# Design review: a minibinder against a Bacteroidota nucleotidyltransferase domain-containing protein

Target sequence: MLTFNHSGLLVPDNKIASTIQELENEFVSKIASIKRREIFEAYVKYNEDFKKVCNLDKLHQWIDGSYVTKKINPGDIDLLTFVDNSIVSQLGSKLDDFVYPKSELLYGVDAYIIEVYPENHPNNFRYRGDVAYWLDRFTKTRRIRGNKLSKGFLEIKS

Starting binder, 67 residues: MSMYEKVKNALERVVREKSKTLSPEEISNEFLAIFFKAYEEHEDQLTKEESKELDRLFKRLIDIVVQ

Computed backbone of the complex, before any changes:
């Protein structure tokens, strides 16, 4: 069950474990918006295509932005997908369709990939830097009437 | 000069001036400090598009530093 504050933002101000089913229930079925349904179906297609290109059974994602608020008609869905660094290196430009700007053009999805490096990898600092960057970005709104508000976001393993 | 260009220039200056003396991780930490300050103090001076381009810039400059 997801909890919102009086500003329509997720609480607590951190990543919140969720599912695609809960995402659909809370942000599509409970909000009267044809656009939200269209965005959700594009997100499902995005995930299907991503899994095929990467030969993955499951995806690990953070979902953010106005889509995971009470805003009636958000313009898109913002997300990150965590992908092992070896897969990203192997596929290279084949992943371009799944990141901004092409992901927005093709799917209406504002997306980036976080490359996962294990703790003993010499490039693990890249993973830690990415996580720090996006955690900061995903736990705060843009300024709304001069104020940045704290908020949560969804973590989905599907 | 736009806020986007100021951030870009600050990041590029770090690469140019410190890449021979700092480790890649130390440079990454310098980048994060620049981004966090810009977003804390000046995010309203960025369009949505400029903000998305800064997200891409973060990734691209780290790739250059690691090479």
């Amino acid at each position: 069950m997801l909890t919102f504050n009086h500003s329509g933002l997720l609480v607590p101000d951190n990543k919140i474990a969720s599912t695609i089913q809960e995402l659909e229930n809370e942000f599509v079925s409970k909000i009267a918006s044809i656009k939200r349904r269209e965005i959700f179906e594009a997100y499902v297609k995005y995930n299907e295509d991503f899994k095929k290109v990467c030969n993955l059974d499951k995806l690990h994602q953070w979902i953010d932005g106005s889509y995971v608020t009470k805003k009636i008609n958000p313009g898109d869905i913002d997300l990150l997908t965590f992908v092992d660094n070896s897969i990203v290196s192997q596929l290279g430009s084949k992943l371009d369709d799944f990141v901004y700007p092409k992901s927005e053009l093709l799917y209406g999805v504002d997306a980036y990939i976080i490359e996962v490096y294990p703790e003993n990898h010499p490039n693990n600092f890249r993973y830690r830097g990415d996580v720090a960057y996006w955690l900061d970005r995903f736990t705060k709104t843009r300024r709304i009437r001069g104020n940045k508000l704290s908020k949560g976001f969804l973590e989905i393993k599907s | 000069m736009s806020m986007y260009e100021k951030v870009k220039n600050a990041l590029e200056r770090v690469v140019r001036e410190k890449s021979k003396t700092l480790s890649p991780e130390e440079i990454s930490n310098e980048f994060l400090a620049i981004f966090f300050k810009a977003y804390e103090e000046h995010e309203d001076q960025l369009t949505k598009e400029e903000s998305k381009e800064l997200d891409r810039l973060f990734k691209r400059l780290i790739d250059i530093v690691v090479q």

The site on this nucleotidyltransferase domain-containing protein centred on a helical stretch from Phe125 to Arg137. Beside it lay a basic loop carrying Arg142, Arg143 and Lys148, and a patch formed by Tyr100, Asp110 and Tyr112. The starting binder met this surface with helix 2, helix 3 and the loop between them.

All complexes were computed, and every effect on binding was inferred from those models rather than measured. Each variant was made from the best design so far and compared with it; substitutions always refer to the binder.

## The target helix and the edge of the basic loop

The first variant was E25R/F58L. Binder Glu25 had rested against target Phe125 and formed a salt bridge with Arg128, while binder Phe58 had covered target Gly129, Asp130 and Tyr133. The prediction was that this pair, if made, would severely compromise binding. No reliable pose emerged, so neither substitution could be singled out.

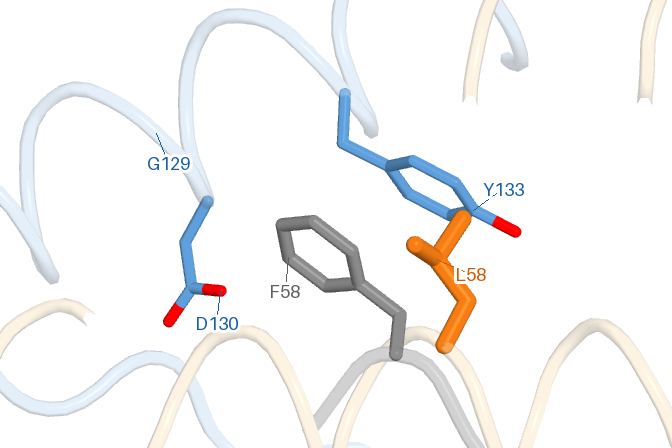
F58L, with the variant laid onto the earlier pose near target Gly129, Asp130 and Tyr133 (old side chain gray, new one orange, target residues blue). Each close-up shows one of several predicted models, with close polar atoms joined by dashes; the description keeps to bonds found in a majority of the models.

E25W/F58V changed the same positions, facing target Phe125 and Tyr133, to a large aromatic and a small branched residue. The predicted interface rated far below that of the starting design, which was kept. Again the binder could not be placed with confidence. Both variants shrank Phe58, suggesting that its bulk mattered, although position 25 could also have contributed.

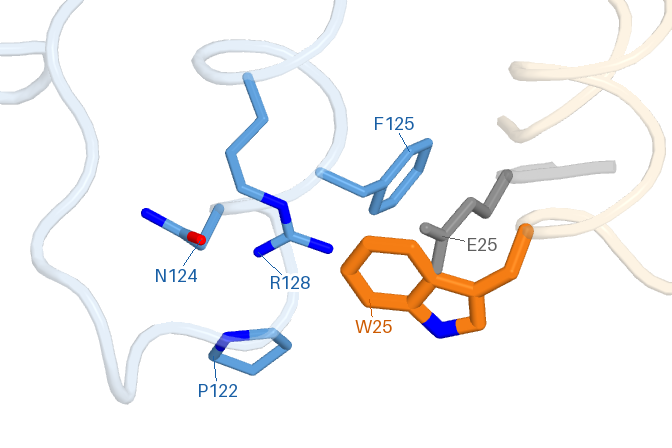
E25W beside target Pro122, Asn124, Phe125 and Arg128.

E41A removed a helix 2 glutamate that had only grazed target Arg143. When introduced, it improved predicted binding and was carried forward. Ala41 made equally little contact, so the contacts did not explain the gain; alanine's preference for helices may have helped.

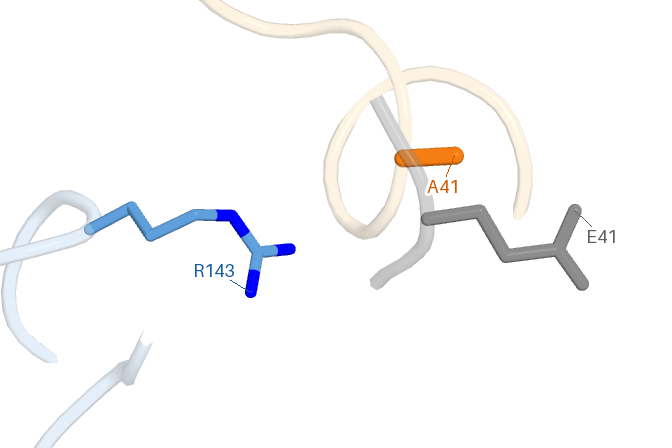
E41A beside target Arg143.

## Helix 2 against target Tyr133

F35L replaced a ring that had lain against target Tyr133. With this substitution, the binder was expected to bind far less strongly. Leu35 found no lasting contact, the pose shifted, and binder Pro24 and Glu25 left target Phe125. The ring probably helped seat the whole helix.

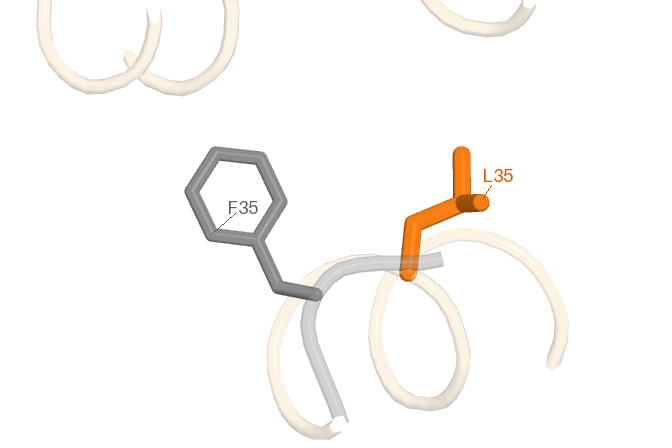
F35L, with the earlier binder laid onto the new pose.

Y39W enlarged a residue that had packed against target Tyr133 and Arg137. If made, it would probably weaken binding, according to the model. Trp39 kept that packing and formed hydrogen bonds with target Tyr133 and, through backbone, Lys148. These contacts offered no clear reason for the loss, and the E41A design remained the best so far.

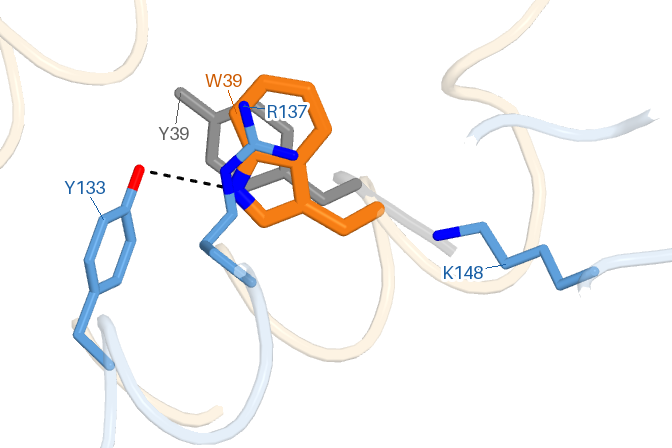
Y39W among target Tyr133, Arg137 and Lys148.

## The polar margins

In E43M/D63K, both substitutions replaced acidic residues. Binder Glu43 had formed salt bridges with target Arg137, Arg142 and Lys148, and binder Asp63 with target Arg126. The predicted interface rated about level with the best design so far, and the pair was not kept. Met43 lay against target Thr141 with a backbone hydrogen bond to Arg142, while Lys63 paired with target Glu115. New contacts may have offset the lost ones.

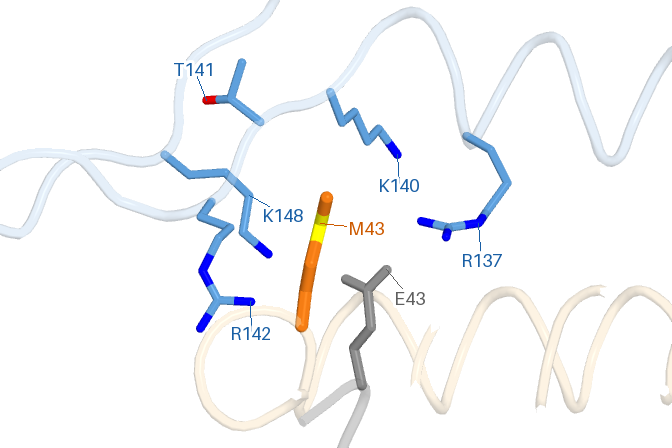
E43M near target Arg137, Lys140, Thr141, Arg142 and Lys148.

E25H/S51T altered binder Glu25, still against target Phe125 and Arg128, and binder Ser51, which by then had no consistent contact. Together the substitutions improved predicted binding, and both joined E41A. His25 stayed on Phe125 without the Arg128 salt bridge, so that bridge appeared dispensable. Thr51 only brushed target Arg137, but binder Tyr39 gained a hydrogen bond to that arginine. Either substitution could have supplied the benefit.

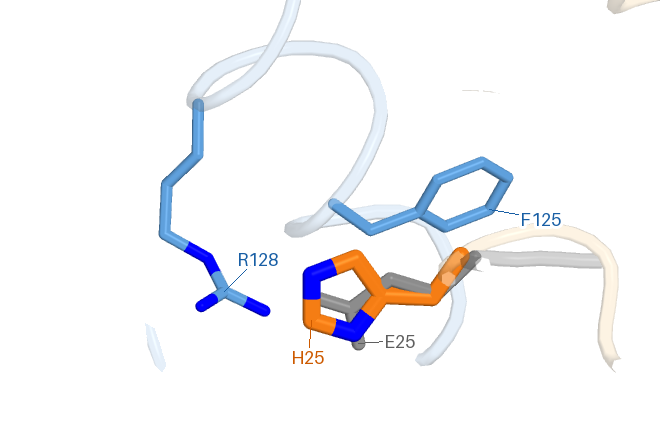
E25H beside target Phe125 and Arg128.

## The helix 2 aromatics and the adjoining loop

F35L was tried again on this new background, where binder Phe35 still leaned on target Tyr133. The edited binder was predicted to bind much more weakly. Leu35 again made no stable contact, and binder Pro24, His25 and Ser28 all lost target Phe125. The repeat supported the idea that position 35 steadied contacts several turns away.

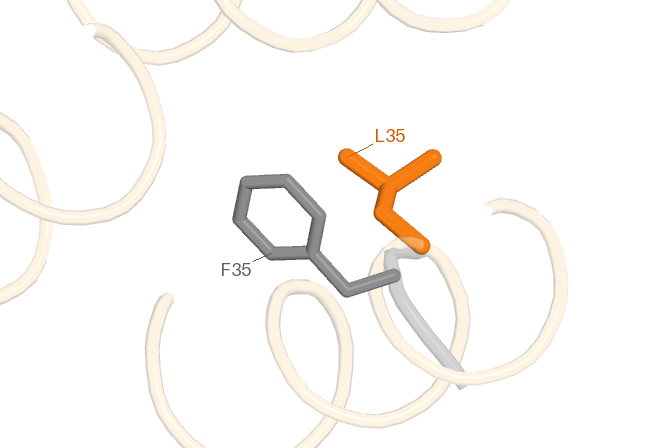
F35L in the design carrying E25H/E41A/S51T, with the earlier binder laid onto the new pose.

Y39S/L54F changed binder Tyr39, which had packed against and hydrogen-bonded to target Tyr133 and Arg137, and binder Leu54, which had scarcely reached Tyr133. Were both made, binding would be expected to suffer greatly. Ser39 had no steady partner, and Phe54 remained marginal. Losing the tyrosine was the likelier cause, though this variant did not isolate it.

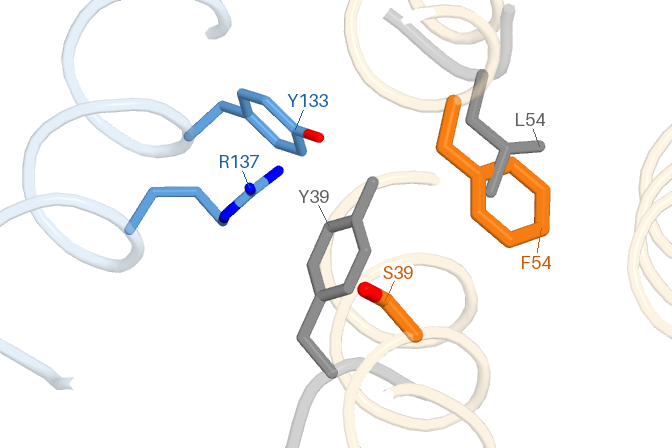
Y39S/L54F beside target Tyr133 and Arg137.

Y39F removed only the hydroxyl from that same tyrosine. The computed interface fell far below the best design so far. Phe39 still packed against target Tyr133 and Arg137 but hydrogen-bonded to neither. Taken with Y39W, this suggested that the position needed both a hydrogen-bonding group and tyrosine's particular shape.

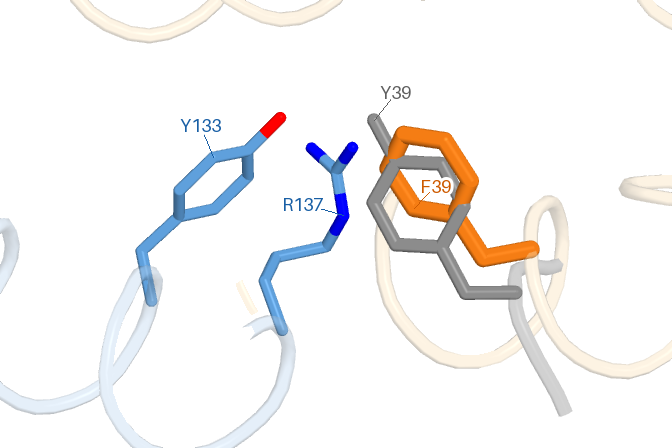
Y39F beside target Tyr133 and Arg137.

F35W put a larger ring where binder Phe35 had met target Tyr133. Once introduced, it sharply impaired predicted binding. Trp35 kept the contact, while neighbouring Phe36 moved from target Ala132 to Tyr133. Since leucine had also fared badly, the position seemed to require a close fit that phenylalanine supplied.

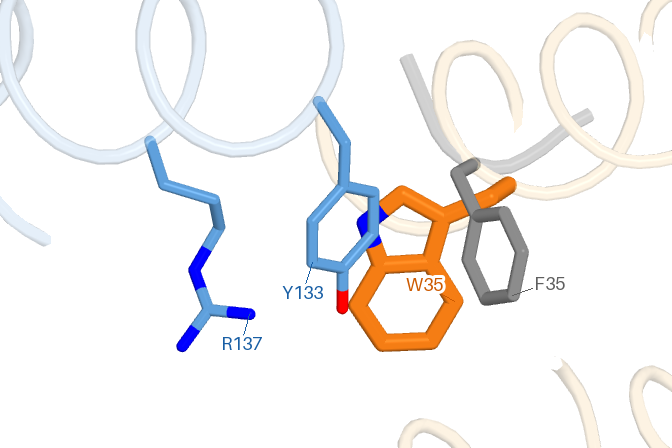
F35W beside target Tyr133 and Arg137.

E43Y replaced the binder loop glutamate, then salt-bridged to target Arg142 and Lys148. So edited, the binder was expected to hold the target far less tightly. Tyr43 lay against target Thr141 and Arg142 and kept a backbone hydrogen bond, but the salt bridges were gone. Methionine had been tolerated here alongside D63K, so lost charge may not have been the whole explanation; the rigid ring may also have suited the loop poorly.

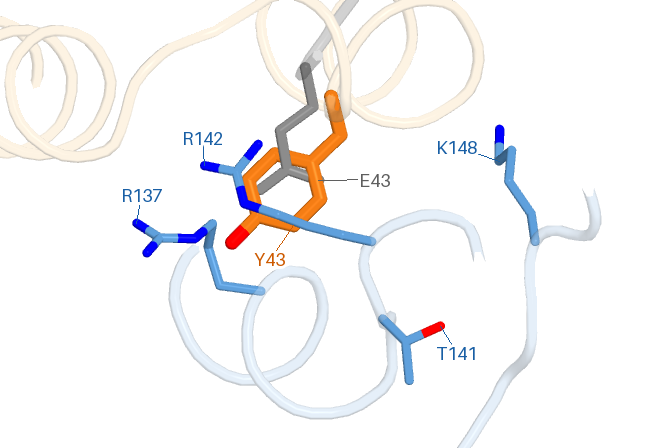
E43Y near target Arg137, Thr141, Arg142 and Lys148.

## Helix 3 and its neighbours across the site

D55Y replaced a helix 3 aspartate that had touched target Tyr133 and Trp134, hydrogen-bonded to Tyr133 and formed a salt bridge with Arg137. The model indicated that making it would probably improve binding, and it was carried forward. Tyr55 gave up the salt bridge but nestled among target Tyr112, Tyr133 and Trp134, with hydrogen bonds to Asp130 and Trp134. A ring with a polar tip probably filled this aromatic recess better than a short carboxylate.

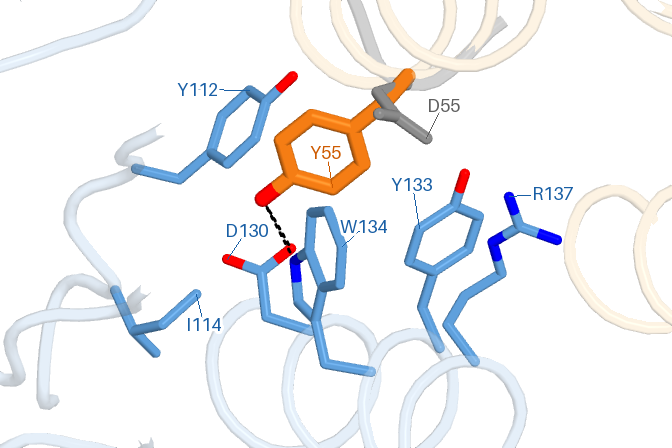
D55Y among target Tyr112, Ile114, Asp130, Tyr133, Trp134 and Arg137.

F36R/R56H changed binder Phe36, which had covered target Ala132 and Asp136, and binder Arg56, which had rested on target Tyr100. The predicted interface was about equal to that of the best design so far, which was retained. Arg36 hardly reached Asp136, whereas His56 contacted target Tyr100 and Tyr112 and hydrogen-bonded to the Tyr100 backbone. A loss and a gain may have cancelled, or both changes may have mattered little.

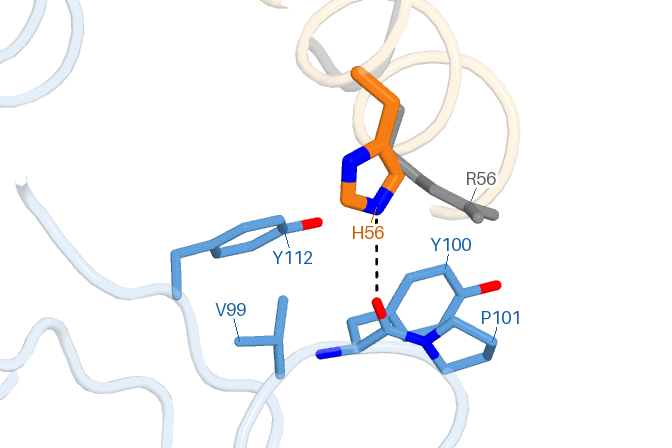
R56H near target Val99, Tyr100, Pro101 and Tyr112.

F35R/E43Y replaced the binder ring on target Tyr133 and the glutamate bridging target Arg137, Arg142 and Lys148. Introducing the pair greatly impaired modelled binding. Arg35 touched Tyr133 and paired with target Asp136, but sat near the like charge of Arg137. Tyr43 kept only its packing on Arg142, and binder Tyr39 lost its hold on Tyr133 and Arg137. Both positions had been sensitive to single substitutions, so both plausibly contributed.

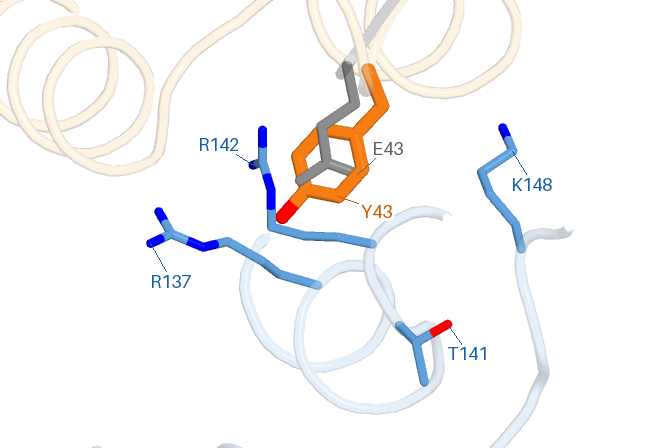
E43Y, as part of F35R/E43Y, near target Arg137, Thr141, Arg142 and Lys148.

K59H replaced a binder lysine that had lain against target Asp130 in a salt bridge. With it, the binder was predicted to bind about as strongly as before, and the substitution was not kept. His59 hydrogen-bonded to the same aspartate, so one polar contact apparently stood in for another.

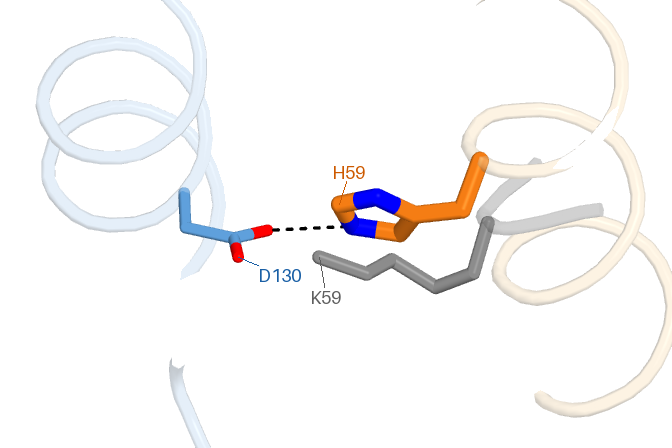
K59H beside target Asp130.

## The whole interface

The best design overall carried E25H/E41A/S51T/D55Y. It ranked far above the start in the predictions, and its interface was modelled with confidence.

Final sequence: MSMYEKVKNALERVVREKSKTLSPHEISNEFLAIFFKAYEAHEDQLTKEETKELYRLFKRLIDIVVQ

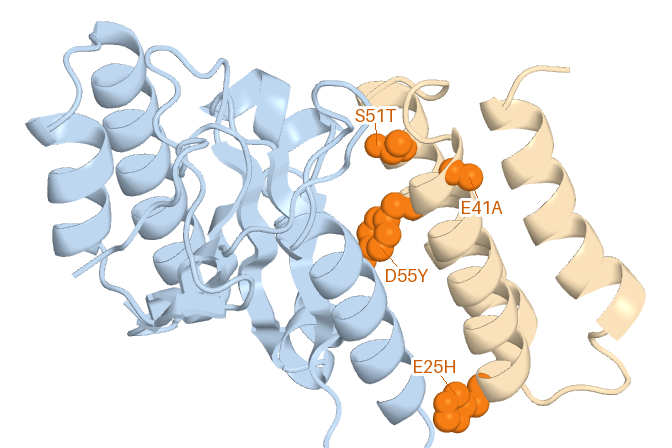
The final complex, with the target pale blue, the binder pale orange and the side chains of E25H/E41A/S51T/D55Y as orange spheres.

The predictions favored an aromatic core of binder Phe35, Tyr39 and Tyr55 around target Tyr133. Position 35 did best with phenylalanine, position 39 with both the ring and the hydroxyl of tyrosine, and position 55 with a tyrosine reaching target Tyr112, Asp130 and Trp134. At one end, binder Pro24, His25, Ser28, Ile62 and Val66 surrounded target Phe125; at the other, binder Glu43 complemented the basic loop. Ala41 was favored on its own, while His25 and Thr51 were supported only as a pair.

There was apparent latitude at position 59 and, in the combinations tried, at 36 with 56 and 43 with 63. The predictions argued against leucine or tryptophan at 35, phenylalanine or tryptophan at 39, and tyrosine at 43. Arginine at 35, serine at 39 and smaller residues at 58 were also suspect, though seen only in paired substitutions. Above all, they favored closely fitted rings at the centre of the site, with hydroxyls where the target offered hydrogen-bond partners.